Client: The target is a DUF1795 domain-containing protein from Enterobacterales: MSELSSFTLLNEGQIILPDGYQDRTVNIFTSFAKDAPSFTVSRDSLEPNEALAAYIDRQLAQMQQHLKQWQQSERCPATLGENLSHGEIVHGSYQRNGRQVWQQQAVFNLQGAHILVFTMTATVMLTEADNVLFDSLLKRFRLHA

The starting minibinder is: SRVSIWLANVIIIILIKEDEDYEKEIKKYIPDISRLKVDVYETDDGNFEINIIDPDGNEVSLELKSEEI

Computed backbone of the complex, before any changes:
Amino acid sequence: MSELSSFTLLNEGQIILPDGYQDRTVNIFTSFAKDAPSFTVSRDSLEPNEALAAYIDRQLAQMQQHLKQWQQSERCPATLGENLSHGEIVHGSYQRNGRQVWQQQAVFNLQGAHILVFTMTATVMLTEADNVLFDSLLKRFRLHA
Amino acid sequence: SRVSIWLANVIIIILIKEDEDYEKEIKKYIPDISRLKVDVYETDDGNFEINIIDPDGNEVSLELKSEEI
Repeated sequence: MSELSSFTLLNEGQIILPDGYQDRTVNIFTSFAKDAPSFTVSRDSLEPNEALAAYIDRQLAQMQQHLKQWQQSERCPATLGENLSHGEIVHGSYQRNGRQVWQQQAVFNLQGAHILVFTMTATVMLTEADNVLFDSLLKRFRLHA
Repeated sequence: SRVSIWLANVIIIILIKEDEDYEKEIKKYIPDISRLKVDVYETDDGNFEINIIDPDGNEVSLELKSEEI
């Protein structure tokens, strides 16, 4: 099965990865504002013959297994860009060092087996303004020109 | 064994934002944490080994105890 290789951006430009190589870059955005959410964009791949729903099952199983007092919302539909991909969003919370951590993760299957995961994380409960901000980030996503 | 990307996202946020000691250690080797390649593995003891590399090839390896997440 021939899949388009992932692009990896360098300071100097970009490269096209050979088949069988995966871009595992994480983009990380933090704010100086206290209690403001952090954002990440992560890359992954589906396993052979794996549907997006099953991929998400595997992710949530590990969250449940390793995080203290993991709680999750229903899985809801999400859209990336202007109908570039239809995926799912899940809100979750867990406890670390006696503090609650809140997050939401939106996950999309792009061309072939390529997965993008957008994550917002905060140490205070996410507000409606945070949800609007996250949705705007997803809606404004554009593939590289 | 390699952990899932969702759990890895939790771990990287701990290392770069939530824990001052880990953030300080990473910054000794990696000046800019905004764009990283991160691999997280669970050890046989249930702890985590983390490998972080930036686009310039600066790298750091860390261990995080299971009780720290």

Consultant: Every structure here is predicted, and every binding outcome is computed from those structures rather than measured.

Client: The first variant swaps binder Val10 to Gln, Lys37 to Val and Glu67 to Phe. Val10, in the first helix, touches target Met63, Leu67 and Tyr94; the others make little contact. Does this affect binding at all?

Consultant: Yes, it strengthens predicted binding and becomes the reference, the design that subsequent swaps build on. Gln10 hydrogen-bonds to target Tyr94 and Thr121, Val37 meets target Arg24, and Phe67 stays peripheral. Glutamine may suit its polar neighbours, but no single swap can take the credit.

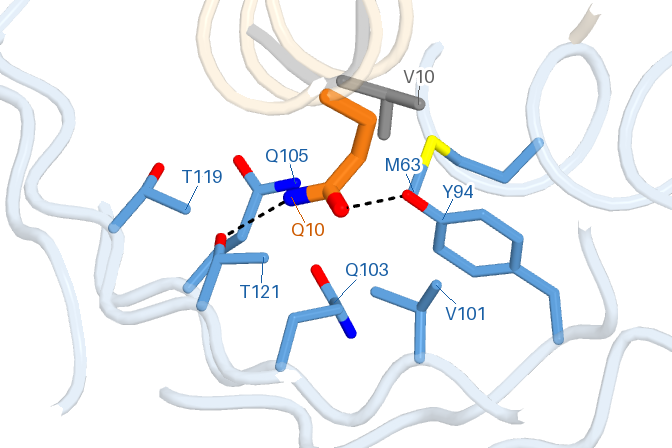
Binder Val10 to Gln, with the old side chain gray, the new orange, and target residues including Tyr94 and Thr121 blue. Each close-up shows one of several predicted models, with close polar atoms joined by dashes; the text follows the consensus of the predictions, so the two can differ.

Client: In that helix, binder Glu18 touches target Thr123. Does Glu18 to Tyr make the binder less effective?

Consultant: No, it is predicted to be more effective, and joins the reference. Tyr18 lies against target Ser38, Thr121 and Thr123, hydrogen-bonding to Ser38 and the Thr121 backbone. Its ring probably covers this patch while its hydroxyl finds polar partners.

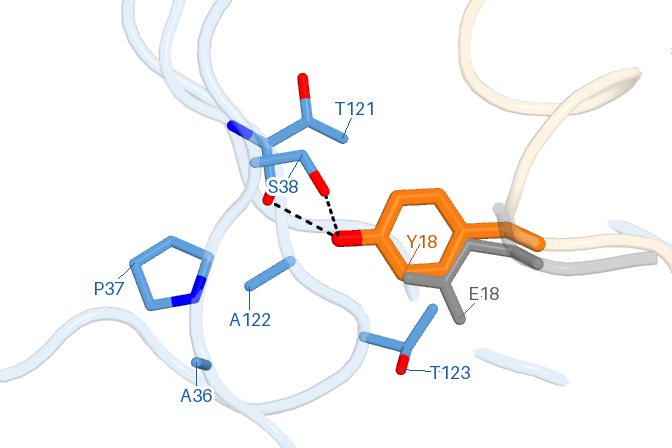
Binder Glu18 to Tyr near target Ser38, Thr121 and Thr123.

Client: Binder Asn9 hydrogen-bonds to target Ser42, Gln105 and Thr119. Is Asn9 to Trp expected to keep, gain or lose binding?

Consultant: It is expected to lose binding, so Asn9 stays. Tryptophan reaches target Val26, Ile28 and Thr40 instead, apparently a poor exchange for those hydrogen bonds.

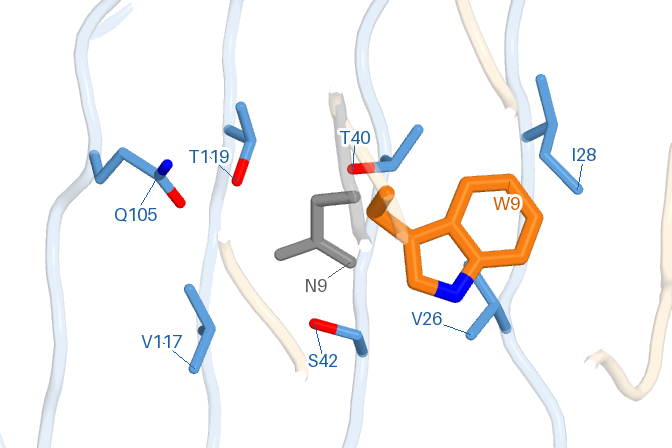
Binder Asn9 to Trp near target Val26, Ser42 and Gln105.

Client: Binder Ile13 and Tyr18 contact target Ser38 and Thr121, and binder Leu36, on the first strand, touches target Ile28. Would Ile13 to Asn, Tyr18 to Glu and Leu36 to Val bind better or worse?

Consultant: Worse than the reference, by prediction. Asn13 hydrogen-bonds to target Ser38 and Glu18 pairs with target Arg96, but the tyrosine's hydrogen bonds vanish and Val36 misses Ile28. Reduced nonpolar coverage may contribute, though the effects cannot be separated.

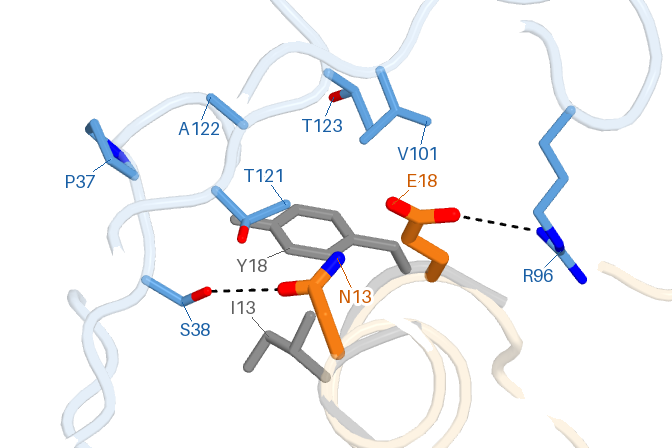
Binder Tyr18 to Glu and Ile13 to Asn near target Ser38, Arg96 and Thr121.

Client: Binder loop residue Val3 only grazes target Gln62. Does Val3 to Leu do anything?

Consultant: Yes, it greatly weakens predicted binding. Leucine is equally peripheral, and although binder Tyr18 loses its close fit against target Ser38, the contacts do not explain so large a drop.

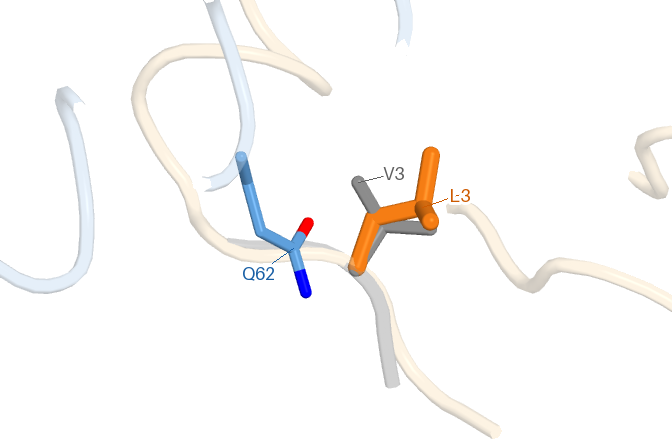
Binder Val3 to Leu near target Gln62.

Client: Binder loop residue Glu68 hydrogen-bonds through its backbone to target Arg96. Does Glu68 to Met reduce effectiveness?

Consultant: No, it is modelled as about equally effective, and the reference keeps Glu68. The backbone bond persists, which probably explains the tolerance.

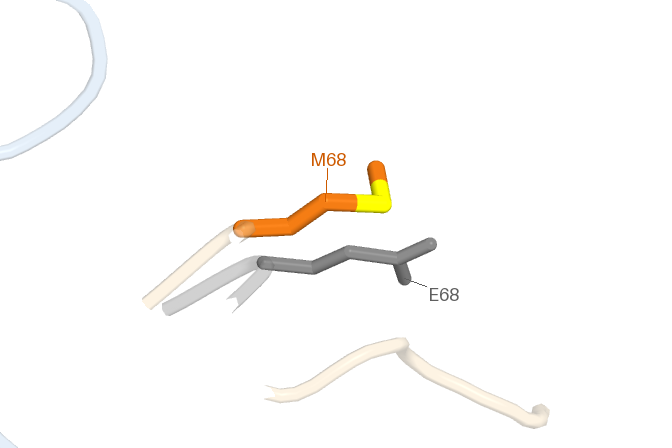
Binder Glu68 to Met, with no target residue near enough to draw.

Client: Binder Ile16, in the first helix, rests against target Ile28. Should Ile16 to Leu keep, gain or lose binding?

Consultant: A gain is predicted, and Leu16 enters the reference. It still meets Ile28, while binder Gln10 adds a hydrogen bond to target Gln103. Leucine generally suits helices better than isoleucine, which may help.

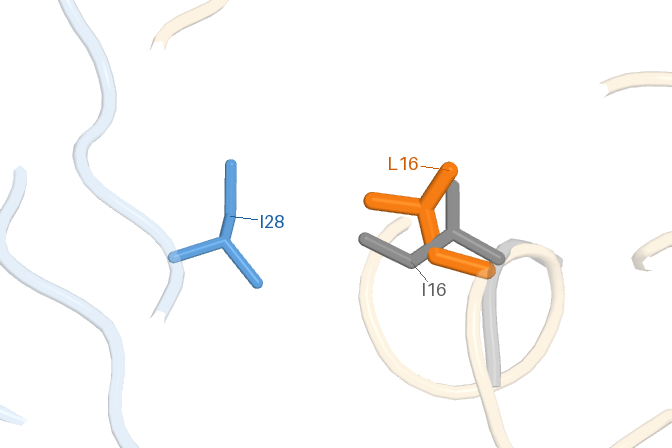
Binder Ile16 to Leu beside target Ile28.

Client: Binder strand residue Val38 skims target Arg24 and Val26. Would Val38 to Tyr bind better or worse?

Consultant: Worse, in the prediction. Tyr38 gains contact with Val26 and a backbone bond to Arg24, but binder Trp6 and Asn9 lose hydrogen bonds with target Gln105. The bulkier ring may nudge the helix out of position.

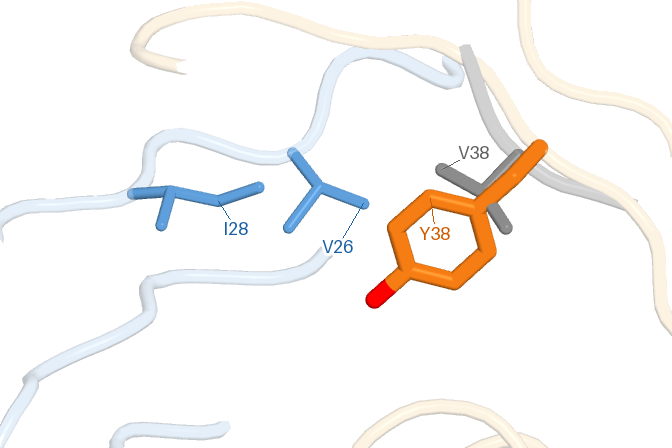
Binder Val38 to Tyr near target Val26 and Ile28.

Client: Binder Gln10 hydrogen-bonds to target Tyr94, Gln103 and Thr121, whereas binder Asp21 and Ile33 make little or no contact. Do Gln10 to Val, Asp21 to Lys and Ile33 to Pro together change binding?

Consultant: Yes, predicted binding weakens. Val10 touches target Met63, Tyr94 and Gln103 without hydrogen-bonding, and the other positions remain marginal. This fits a preference for glutamine without isolating it.

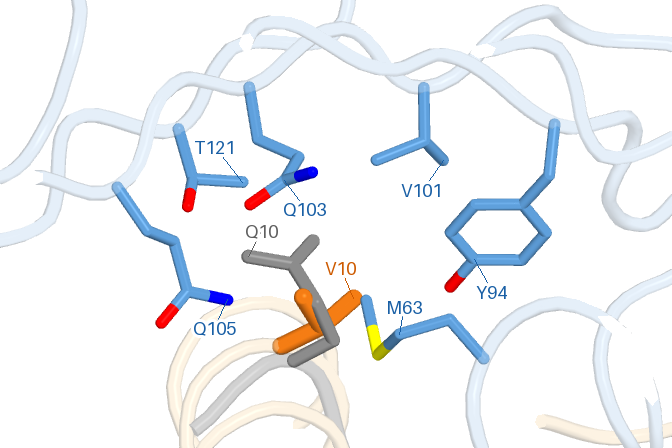
Binder Gln10 to Val near target Met63, Tyr94 and Gln103.

Client: Binder strand residue Arg35 leans on target Thr25. Does Arg35 to Glu make the binder less effective?

Consultant: Yes, far less, as computed. Glu35 still touches Thr25, but binder Gln10 and Tyr18 lose some hydrogen bonding. Charge reversal could matter, although no lost salt bridge accounts for it.

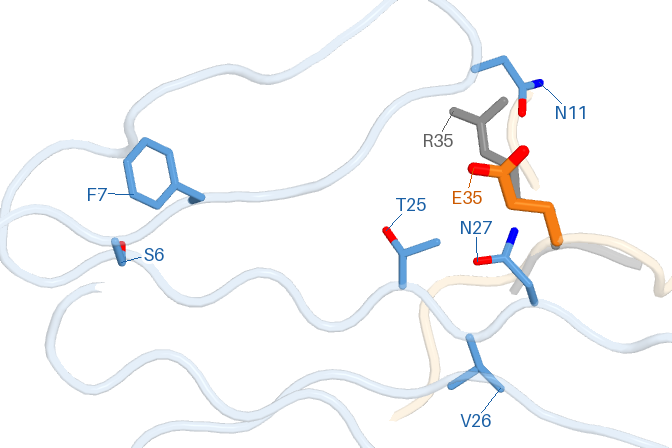
Binder Arg35 to Glu near target Thr25 and Asn27.

Client: Binder loop residue Ser34 pairs backbone to backbone with target Ile28. Is Ser34 to Leu likely to keep, gain or lose binding?

Consultant: A large loss is predicted. The pairing survives, though binder Gln10 loses its bond to target Gln103. The contacts explain little; perhaps this loop needs a small or polar residue.

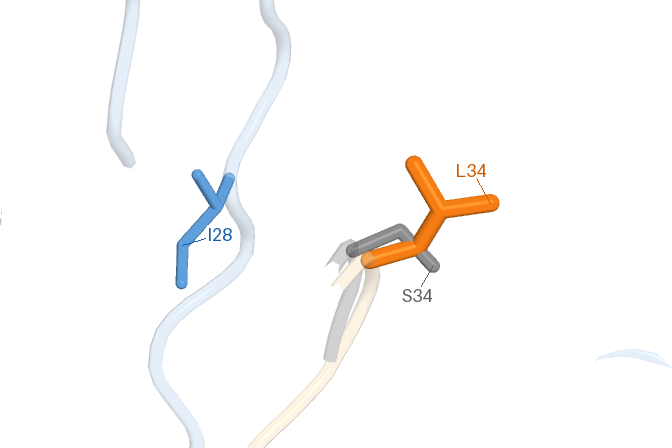
Binder Ser34 to Leu beside target Ile28.

Client: Binder helix residue Lys17 touches target Thr30 and hydrogen-bonds to the backbone of target Ser31. Would Lys17 to Glu bind better or worse?

Consultant: Worse than the reference, as modelled. Glu17 keeps the Thr30 contact but loses the bond, plausibly because a carboxylate cannot donate hydrogen to a backbone carbonyl.

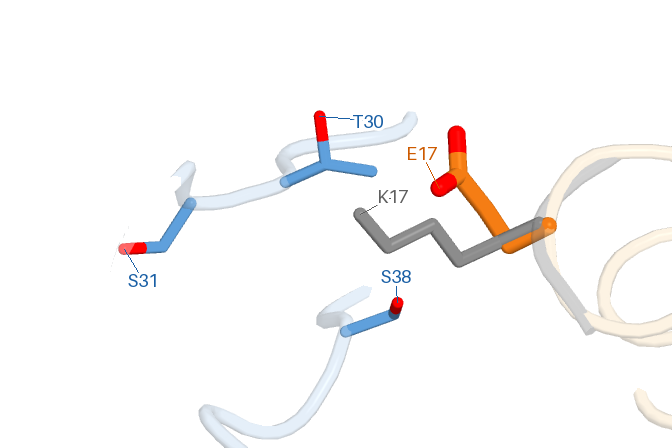
Binder Lys17 to Glu near target Thr30 and Ser31.

Client: Just before the first helix, binder Ser4 hydrogen-bonds to target Gln59 and Gln62. Does Ser4 to Gly matter at all?

Consultant: Yes, it weakens predicted binding. Only the backbone bond to Gln62 remains, suggesting that serine's hydroxyl helps anchor the start of the helix.

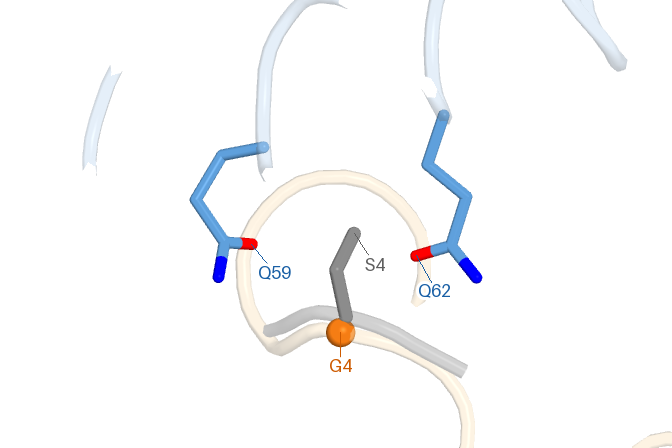
Binder Ser4 to Gly near target Gln59 and Gln62.

Client: Binder Leu7 nestles against target Met63, His66 and Leu67, while binder Arg35 touches target Thr25 and binder Asp39 forms a salt bridge with target Arg24. Do Leu7 to Ile, Arg35 to Lys and Asp39 to Pro reduce effectiveness?

Consultant: Yes, predicted binding falls sharply, and the binder cannot be placed reliably enough to read contacts. Proline might disrupt the strand and cannot form that salt bridge, but any of these swaps could be responsible.

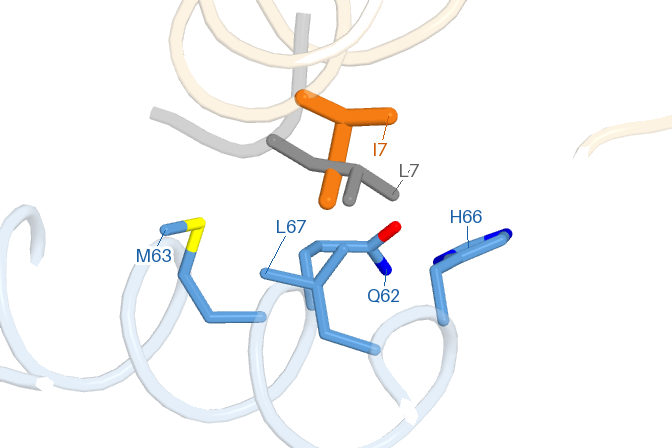
Binder Leu7 to Ile near target Met63, His66 and Leu67.

Client: Binder Leu7 and Arg35 start with those same contacts, and binder Ile33 brushes target Ile28. Should Leu7 to His, Ile33 to Val and Arg35 to Tyr keep, gain or lose binding?

Consultant: The variant is expected to lose heavily, again with no trustworthy bound arrangement. Polar histidine may suit leucine's largely greasy patch poorly, but losing Arg35 is also suspect.

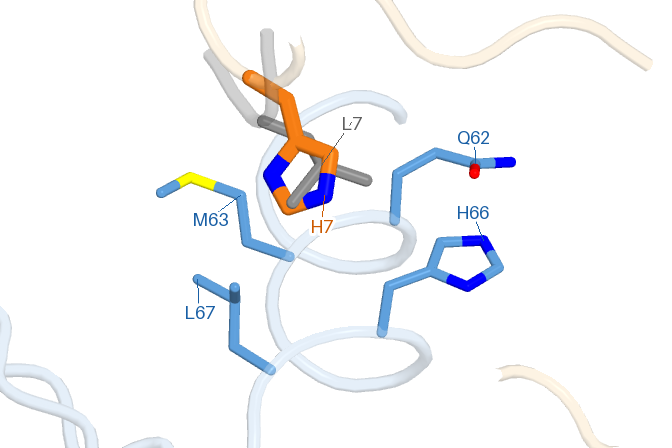
Binder Leu7 to His near target Met63, His66 and Leu67.

Client: Given binder Ser4's hydrogen bonds to target Gln59 and Gln62, would Ser4 to Asp bind better or worse?

Consultant: Worse, by prediction. Asp4 gains a salt bridge with target Arg58 but, like glycine, lacks the side-chain bonds to those glutamines. They seem more valuable than the new charge pair.

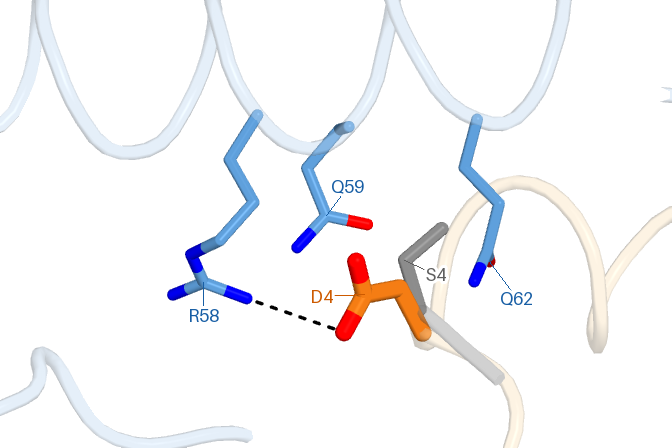
Binder Ser4 to Asp near target Arg58, Gln59 and Gln62.

Client: Binder Lys17 meets target Thr30 and Ser31, binder Asp19 pairs with target Arg96, and binder Phe48, on the second strand, touches target His66. Do Lys17 to Tyr, Asp19 to Glu and Phe48 to Tyr alter binding?

Consultant: Yes, they greatly weaken predicted binding. Tyr17 reaches target Ile28 but loses the Ser31 bond. Glu19 keeps the salt bridge and hydrogen-bonds to target Asn97, and Tyr48 bonds to His66. Binder Trp6, however, loses its contact with target Val90 and its bond with target Gln105, so the combination may unsettle the helix.

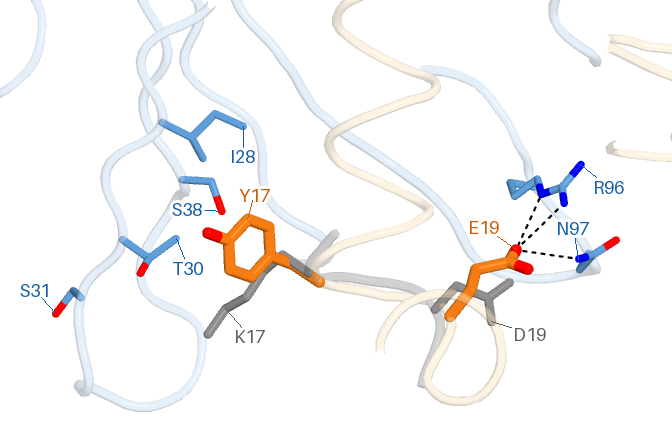
Binder Lys17 to Tyr and Asp19 to Glu near target Thr30, Arg96 and Asn97.

Client: With binder Arg35 resting on target Thr25, does Arg35 to His alone make the binder less effective?

Consultant: Yes, far less, in the prediction. His35 keeps that contact, but binder Leu7, Gln10 and Tyr18 lose interactions. Since histidine is mostly neutral, charge reversal cannot be the whole story at this position. Arginine's length or positive charge may matter, though its contacts do not show why.

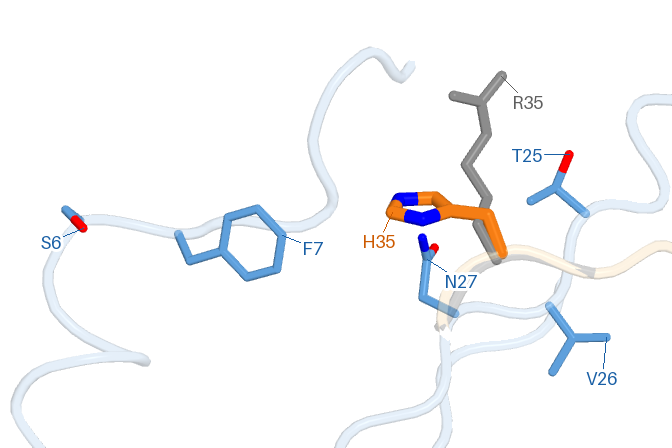
Binder Arg35 to His near target Thr25 and Asn27.

Client: Which design is best overall?

Consultant: The reference carrying Val10 to Gln, Ile16 to Leu, Glu18 to Tyr, Lys37 to Val and Glu67 to Phe. Its interface is confidently modelled, and its predicted binding is far better than the starting design's: SRVSIWLANQIIIILLKYDEDYEKEIKKYIPDISRLVVDVYETDDGNFEINIIDPDGNEVSLELKSFEI

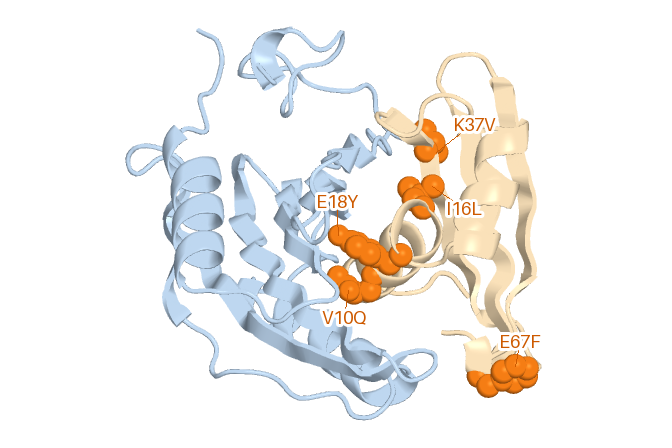
The final complex, with the target pale blue, the binder pale orange and the changed side chains as orange spheres.

Client: What does this target want from a binder?

Consultant: The predictions favor a helix mixing nonpolar bulk with well-placed hydrogen bonds. Binder Trp6, never swapped, sits among target Leu60, Met63, Val90, Val107 and Val117, with binder Leu7 alongside and Leu16 against target Ile28. On the binder's polar side, they favor a small hydroxyl at 4, an amide at 9 and probably 10, lysine at 17 and tyrosine at 18.

Binder Ser34 and Leu36 pair with the backbone of a target strand, and the predictions strongly favor keeping Ser34 and neighbouring Arg35. Acidic binder residues at 19 and 39 meet target arginines. The predictions discourage extra bulk at binder positions 3, 9, 34 and 38, negative charge at 4, 17 and 35, and new contacts bought at the cost of established hydrogen bonds.